# Nanobody substitutions against a Methanocella peroxiredoxin

Target, peroxiredoxin from Methanocella sp. CWC-04: MEGYRANIGYRAPDFKLKNENGSQVSFHDWREDMQAVLVFIKAVDDRHTRELLIYLKDDAERIESREGRIIAVSYGNVRFNKRLVKELDLPFHILSDEGCDVIKTYGIFNEYDKLVGPAIFVINKGGIIRYIYTASNPEDVPEDTDILAALQGIVSPIMTEHV

Starting nanobody, numbered sequentially along the chain: QVQLQESGGGLVQAGGSLRLSCAASGSIDSSFALGWYRQAPGKQRELVAVIYNGRTNYADSVKGRFTISRDNAKNTVYLQMDSLRPEDTAVYYCNAVDLGGDGEQYWGQGTQVTVSS

The two are predicted to dock like this:
């Protein structure tokens, strides 16, 4: 990986972050032979963030049926993430990226807001990024059929895959 | 249960055109991805084109030459194949994927397309 390239067709950058219980998670080790739905969220407890997390919770079985695992990354601290996981009864972890190092490595850092809105990467079993969604505002959310199609190997046509 | 029936295959000279049709019957709705795969002798089955949720995706080798479309009234998906080449020779399979469910796939029987030079 040439430094900061987290793009379709490239291996997802590895990272190590603490989950909401304080335990270290190494992304590719955690993923093993599974696909991944890697979700970047703002460290805010608002309607949009809750709706996205609940939508992912509701899709968790469909994602698992496609041999996918969900993991989220936030610039919030461990305690903030734990509260959110517990209150929403999430079946997946939220990792703490307080320094925004992983957010920056994935090319989705915004200097004003740290993140404008959610970003989602679908990573195949080989660790290759197959789908990227980036919100242009806090109210943007991905269509669930796009995530499921990416896990199925039926990726949405992007302008060019050569970018 | 979903059943898929292909038609429109055949023999055509290089540079020619064919239009494949796939009629879908059974429990199919808007949450399904509909598409075409092909398999040449000794090769793995590969995606040719898919349409779902207003989006299309094409294999690089067919972009600009093939067009997928569907007729919702007839539950039929089409593959218009123009500027055919000998390397397009394959059995073409219709495919349906239940994206709204657990990703169940349904396949047609296949239709042979042979492009002579």
């Amino acid at each position: 990986m040439e430094g900061y390239r987290a793009n379709i067709g490239y291996r997802a950058p590895d990272f190590k972050l603490k989950n909401e219980n304080g335990s270290q998670v190494s992304f590719h080790d955690w993923r093993e032979d599974m696909q991944a739905v890697l979700v970047f969220i703002k460290a805010v407890d608002d309607r949009h963030t809750r709706e996205l997390l609940i939508y992912l919770k509701d899709d968790a079985e469909r994602i698992e049926s496609r041999e996918g695992r969900i993991i989220a990354v936030s610039y919030g601290n461990v305690r903030f993430n734990k509260r959110l996981v517990k209150e929403l009864d999430l079946p997946f972890h939220i990792l703490s990226d307080e320094g925004c190092d992983v957010i920056k490595t994935y090319g989705i850092f915004n200097e004003y807001d740290k993140l404008v809105g959610p970003a989602i990467f679908v990573i195949n079993k080989g660790g290759i990024i197959r789908y990227i969604y980036t919100a242009s505002n806090p109210e943007d959310v991905p269509e669930d059929t796009d995530i499921l199609a990416a896990l199925q190997g039926i990726v949405s046509p992007i302008m060019t895959e050569h970018v | 249960q979903v059943q898929l029936q292909e038609s429109g295959g055949g023999l055509v000279q290089a540079g020619g055109s064919l239009r494949l049709s796939c009629a879908a019957s059974g429990s199919i709705d808007s949450s399904f991805a509909l598409g075409w795969y092909r398999q040449a002798p000794g090769k793995q089955r590969e995606l040719v084109a898919v349409i779902y949720n207003g989006r299309t995706n094409y294999a690089d080798s067919v972009k600009g030459r093939f067009t997928i479309s569907r007729d919702n009234a007839k539950n039929t998906v089409y593959l218009q194949m123009d500027s055919l080449r000998p390397e397009d020779t394959a059995v073409y399979y219709c495919n349906a994927v239940d994206l709204g469910g657990d990703g169940e796939q349904y396949w047609g029987q296949g239709t042979q397309v042979t492009v002579s030079s």

All structures and binding effects here are model predictions, and experiments might show otherwise.

## The CDR2 contacts

The first mutant is Asn57Leu, in the binder's CDR2. Asn57 rests against the target's Val155 and hydrogen-bonds to its backbone. The substitution is predicted to be helpful, and this becomes the working design. Leucine gives up the bond but lies along the target's Ile154, Val155 and Ser156, a largely nonpolar stretch that probably suits a hydrophobic partner.

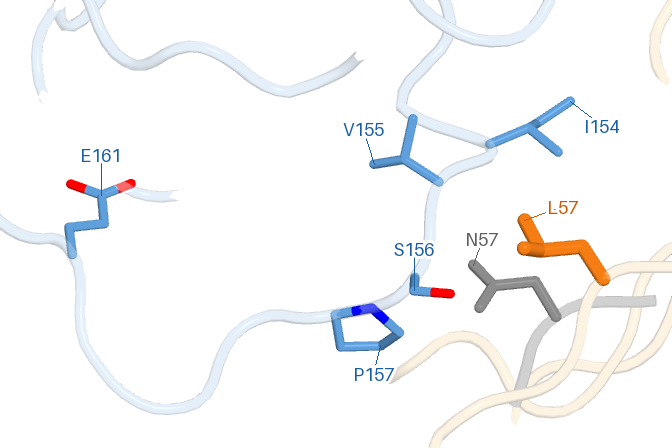
Asn57Leu near the target's Ile154 to Pro157, with the old side chain gray, the new one orange and target residues blue. Dashes in these pictures mark polar contacts in a single prediction; the discussion ignores those that don't recur across predictions.

Asn53His replaces a CDR2 residue that hydrogen-bonds to the target's Thr145. The mutant is predicted to bind much more weakly, so Asn53 stays. Histidine only grazes Thr145, and the binder's Tyr52 loses touch with the target's Ile154. The larger ring may be unable to reproduce the amide's bonding geometry.

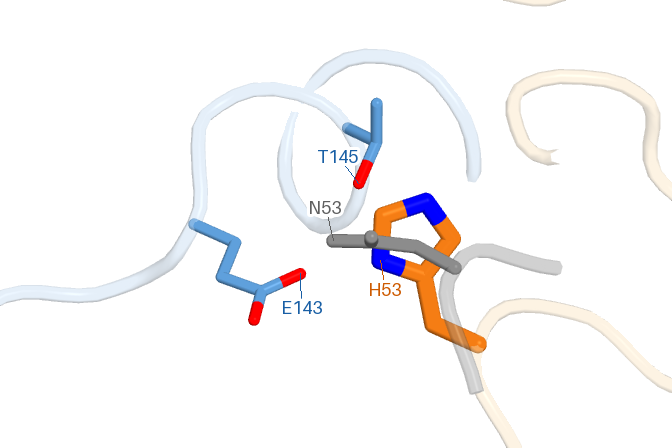
Asn53His with the target's Glu143 and Thr145.

## Gly103 and the CDR2 side chains

In CDR3, Gly103Asp adds an acid where glycine just brushes the target's Arg66 and Gln152. This is predicted to be very harmful and is dropped. No reliable binding pose emerges, despite the nearby positive charge. The loop may need glycine's small size or flexibility.

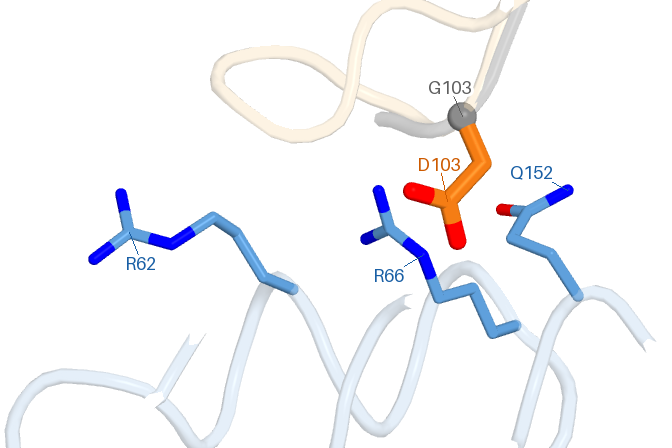
Gly103Asp laid onto the earlier design's pose, with the target's Arg62, Arg66 and Gln152.

The next mutant combines Arg55Lys, Leu57Ile and Asp102Asn. Arg55 leans on the target's Asp146 and forms a salt bridge with it, Leu57 covers target residues 154 to 156, and Asp102 skims the target's Ser65, Arg66 and Gln152. Tighter binding is predicted, and all three enter the working design.

Lys55 now pairs with the target's Glu143 as well as Asp146, while Ile57 keeps Ile154 and Val155. The backbones of the binder's Asn102 and Tyr58 gain hydrogen bonds to the target's Ser65 and Ser156, respectively. Better charge pairing may contribute, but no single substitution can be credited.

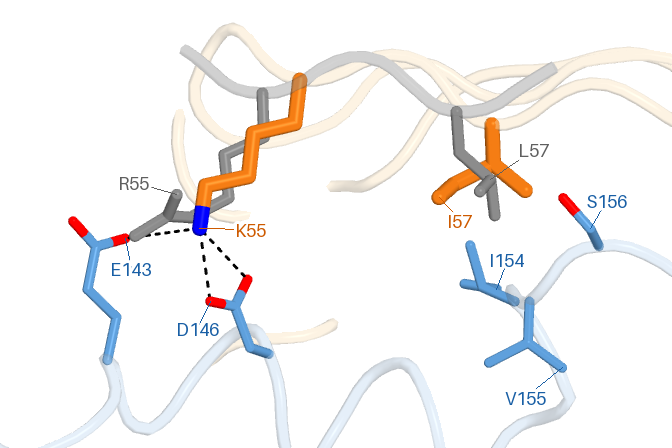
Leu57Ile and Arg55Lys with the target's Glu143, Asp146, Ile154, Val155 and Ser156.

Gly103Tyr alters a glycine whose backbone now hydrogen-bonds to the target's Gln152. The mutant is predicted to bind far more weakly and is set aside. As with aspartate, it has no dependable placement, which suggests little tolerance for a side chain here.

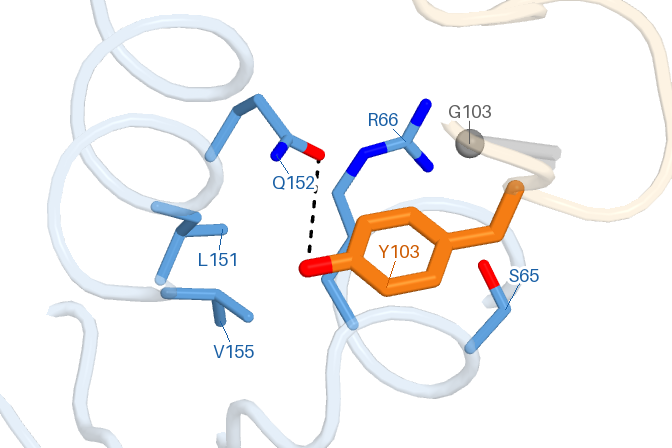
Gly103Tyr with the target's Ser65, Arg66, Leu151, Gln152 and Val155.

Tyr52Gly removes a CDR2 ring that lies against the target's Thr145, Asp146, Ala149 and Ile154 and hydrogen-bonds to Asp146. The removal is predicted to be highly harmful, and tyrosine is retained. Glycine makes no lasting contact, and the binder's Lys55, Tyr58 and Ala59 also lose interactions. The binder's Val97 and Leu99 pick up the target's Ile154 and Thr145, apparently without compensating. The ring probably seats much of CDR2.

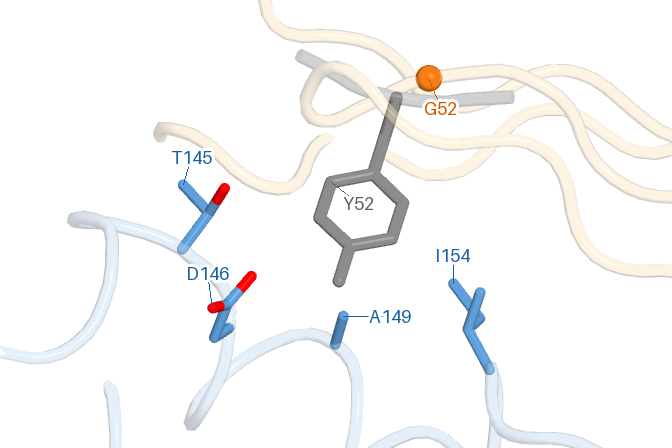
Tyr52Gly with the target's Thr145, Asp146, Ala149 and Ile154.

Tyr58Thr changes a CDR2 residue that reaches the target's Ser156 through a backbone hydrogen bond. It is predicted to be harmless but no improvement, so the working design stands. Threonine makes only a glancing contact with Ser156, while the binder's Leu99 gains the target's Thr145. Neither the ring nor that bond seems essential.

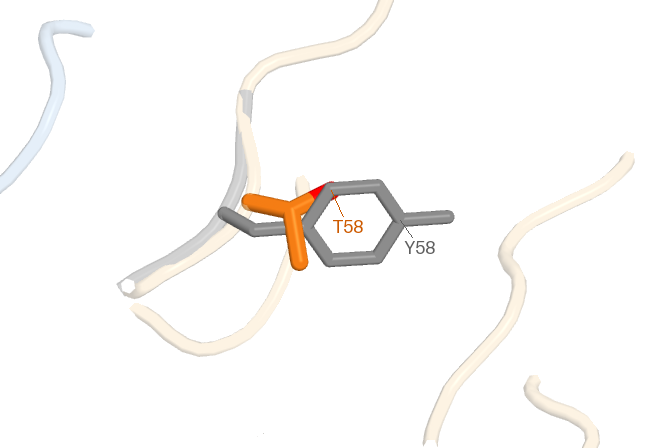
Tyr58Thr, with no target residue near enough to be drawn.

Lys55His, Asn102Glu and Gly103Trp come together. Lys55 bridges the target's Glu143 and Asp146, and the backbones of Asn102 and Gly103 bond to its Ser65 and Gln152. Much weaker binding is predicted, and none is kept. The mutant cannot be placed on the target with confidence. Tryptophan at 103 is a plausible cause, given the earlier mutants there, but its effect is not isolated.

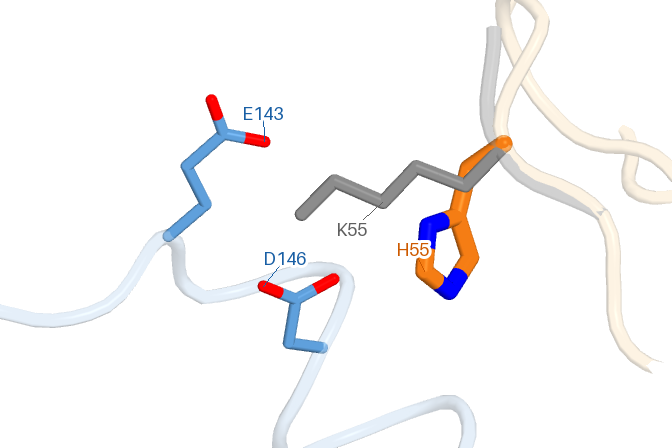
Lys55His, from the triple mutant laid onto the earlier design's pose, with the target's Glu143 and Asp146.

Another mutant joins Tyr52Gln, Asn53His and Asp98Trp. Tyr52 spans the target's Thr145, Asp146, Ala149 and Ile154, Asn53 bonds to its Glu143 and Thr145, and the backbone of Asp98, in CDR3, bonds to its Arg66. The set is predicted to be very harmful and is discarded.

Gln52 holds only a hydrogen bond to Thr145, His53 has no stable contact, and Trp98 preserves the backbone bond. The binder's Lys55, Tyr58 and Asn102 lose interactions, while Val97 and Leu99 gain some. The CDR2 substitutions are the likelier causes, since both positions have already proved sensitive in the predictions.

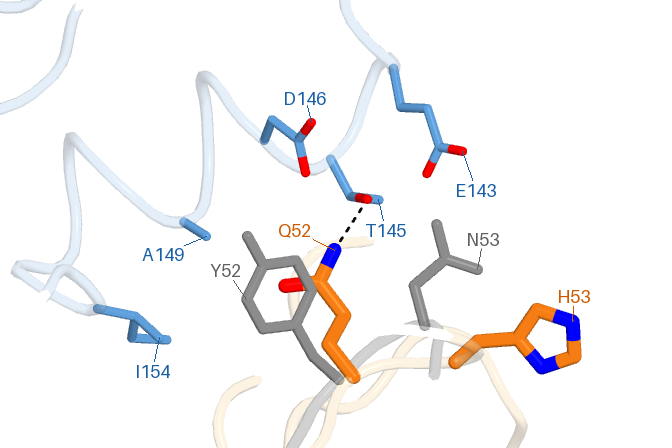
Tyr52Gln and Asn53His with the target's Glu143, Thr145, Asp146, Ala149 and Ile154.

Tyr58Ala trims the residue whose backbone bonds to the target's Ser156. Predicted binding is about the same, and Tyr58 remains. Alanine keeps the bond, again suggesting that the side chain contributes little.

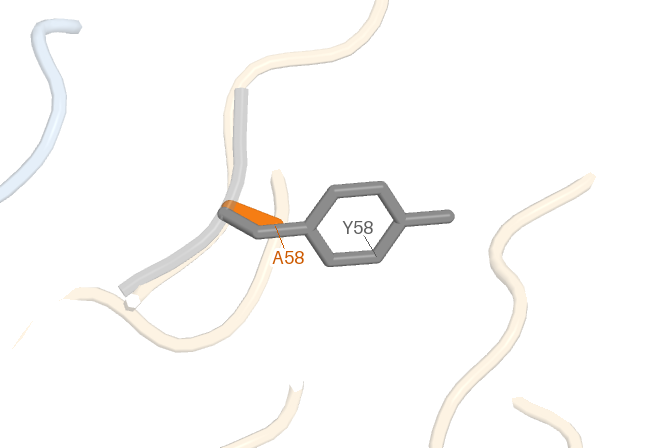
Tyr58Ala, with no target residue within drawing range.

## CDR3 at the target's Arg62

Gly100Tyr puts a ring where the binder has only a backbone hydrogen bond to the target's Arg62. This mutant is predicted to bind more tightly and becomes the working design. Tyr100 keeps that bond, settles against the target's Arg62, Asp144, Thr145 and Leu148, and hydrogen-bonds to Asp144. The binder's Leu99 also reaches Thr145. Tyrosine seems to fill vacant space between helices, with its ring covering nonpolar surface and its hydroxyl suiting the acid.

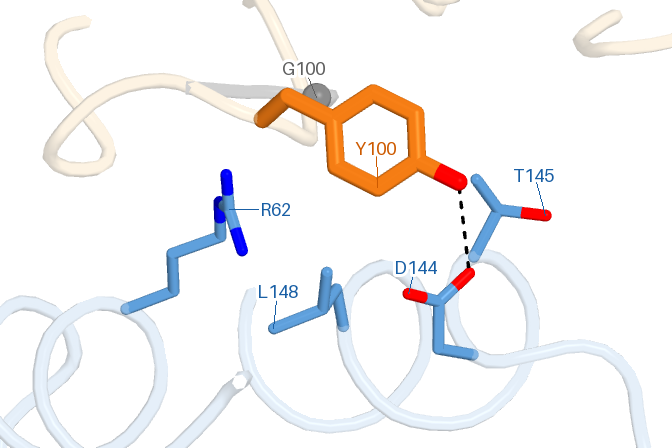
Gly100Tyr with the target's Arg62, Asp144, Thr145 and Leu148.

## Across both loops

Lys55Asn removes the charge that pairs with the target's Glu143 and Asp146. The substitution is predicted to be harmless, though it brings no gain and is not adopted. Asparagine hydrogen-bonds to Asp146, so a neutral polar partner may be enough.

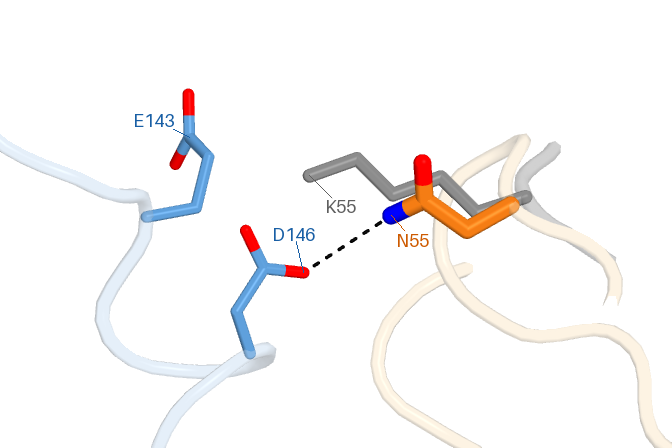
Lys55Asn with the target's Glu143 and Asp146.

Tyr52Lys, Asp98Trp and Gly101Asp are tried as one mutant. Tyr52 covers the target's surface around Asp146 and Ala149, while Asp98 and Gly101 both bond to its Arg66 through their backbones. The combination is predicted to bind far more weakly and is left behind. No trustworthy pose results. Losing Tyr52 could be sufficient, so this says little about the CDR3 substitutions.

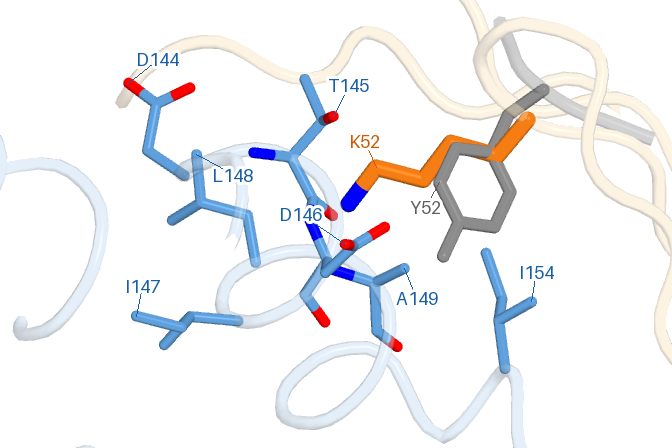
Tyr52Lys, from the triple mutant laid onto the earlier design's pose, with the target's Asp144 to Ala149 and Ile154.

Ile57Phe enlarges the side chain resting on the target's Ile154 and Val155. It is predicted to be strongly harmful, so isoleucine stays. Phenylalanine leaves Ile154 and lies along the target's Val155, Ser156 and Pro157, and the binder's Lys55, Tyr58 and Ala59 each lose an interaction. The ring is probably too bulky to let CDR2 sit as before.

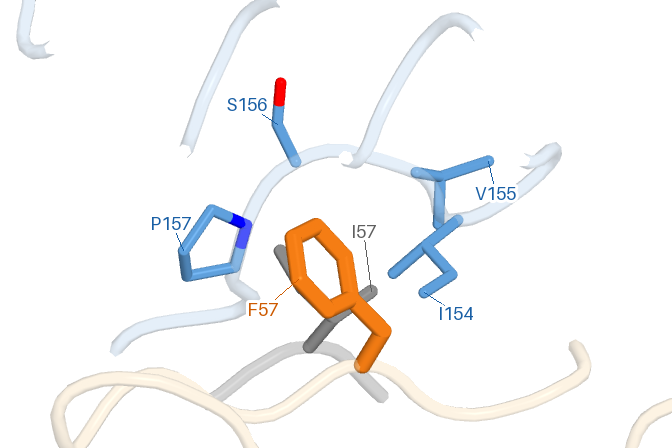
Ile57Phe with the target's Ile154, Val155, Ser156 and Pro157.

Lys55Leu places a hydrophobic residue at the salt bridges to the target's Glu143 and Asp146. Weaker binding is predicted, and lysine is kept. Leucine hardly reaches Asp146. Unlike arginine, lysine or asparagine, it has no polar group to offer the acid, which likely explains the loss.

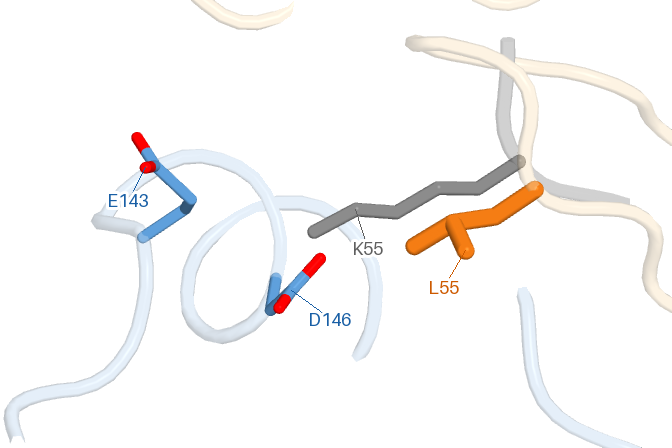
Lys55Leu with the target's Glu143 and Asp146.

Tyr100Glu replaces the ring nestled among the target's Arg62, Asp144, Thr145 and Leu148. The substitution is predicted to be harmful and is not carried forward. Glutamate retains only the backbone bond to Arg62, although the binder's Asn102 now rests against the target's Ser65. Lost ring packing is the likely cost, perhaps along with repulsion from Asp144.

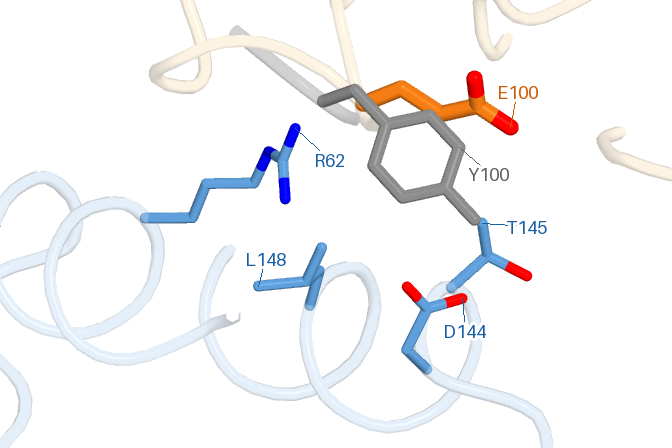
Tyr100Glu with the target's Arg62, Asp144, Thr145 and Leu148.

Gly103Ile adds a branched side chain at the backbone bond to the target's Gln152. This mutant is predicted to bind more weakly, though the loss is smaller than with aspartate or tyrosine, and glycine remains. Ile103 keeps the bond and meets the target's Arg66, but the binder's Ile57 loses the target's Ile154. Accommodating the side chain may shift the whole binder.

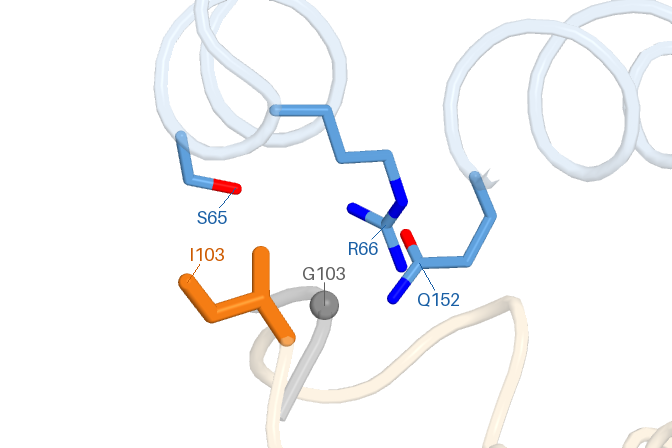
Gly103Ile with the target's Ser65, Arg66 and Gln152.

Tyr52Gln, now alone, replaces the ring that contacts the target's Thr145, Asp146, Ala149 and Ile154. It is predicted to be very harmful, leaving the working design unchanged. Glutamine only brushes Thr145 and Asp146, and the binder's Asn53 and Asp98 lose their bonds to the target's Thr145 and Arg66. A flexible polar chain apparently cannot replace the broad aromatic surface.

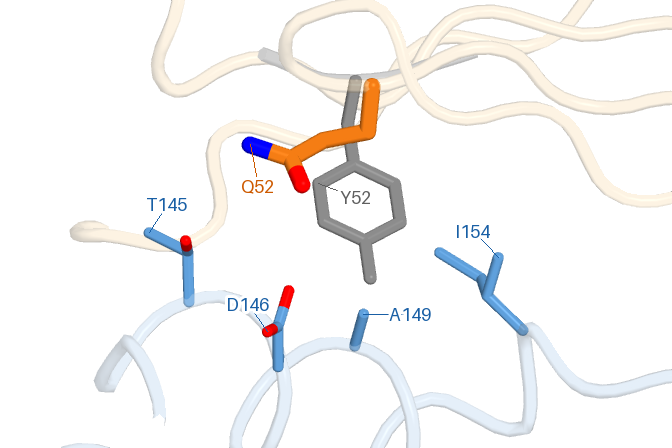
Tyr52Gln with the target's Thr145, Asp146, Ala149 and Ile154.

## The whole interface

The best design overall carries Arg55Lys, Asn57Ile, Gly100Tyr and Asp102Asn. It is predicted to bind much more tightly than the starting nanobody, with a confidently modelled interface.

Its sequence: QVQLQESGGGLVQAGGSLRLSCAASGSIDSSFALGWYRQAPGKQRELVAVIYNGKTIYADSVKGRFTISRDNAKNTVYLQMDSLRPEDTAVYYCNAVDLYGNGEQYWGQGTQVTVSS

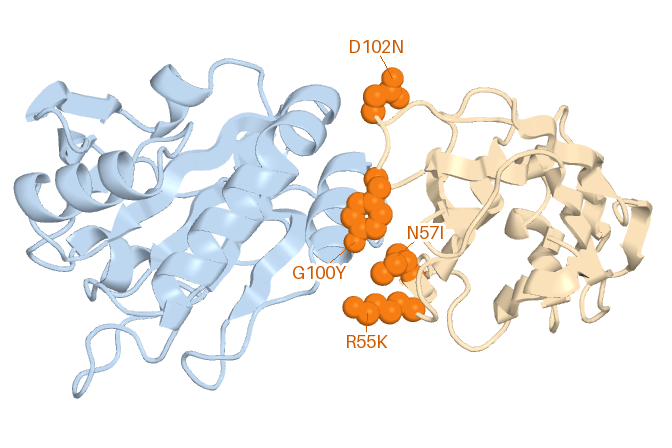
The final complex, with the target pale blue, the binder pale orange and side chains that differ from the start as orange spheres.

The predictions favor two tyrosines on the binder: Tyr52 over the target's Thr145, Asp146, Ala149 and Ile154, and Tyr100 among its Arg62, Asp144, Thr145 and Leu148. Binder position 57 suits leucine or isoleucine against the target's Ile154 and Val155. The target's acidic edge calls for polar partners, with the binder's Asn53 bonding to Thr145 and lysine or asparagine at 55 facing Asp146.

CDR3 also holds the target's Arg62, Arg66 and Gln152 through backbone hydrogen bonds, and glycine is favored at 103. Binder position 58 tolerates smaller residues. The predictions argue against replacing either key tyrosine, adding a side chain at 103, or using histidine at 53, leucine at 55 or phenylalanine at 57.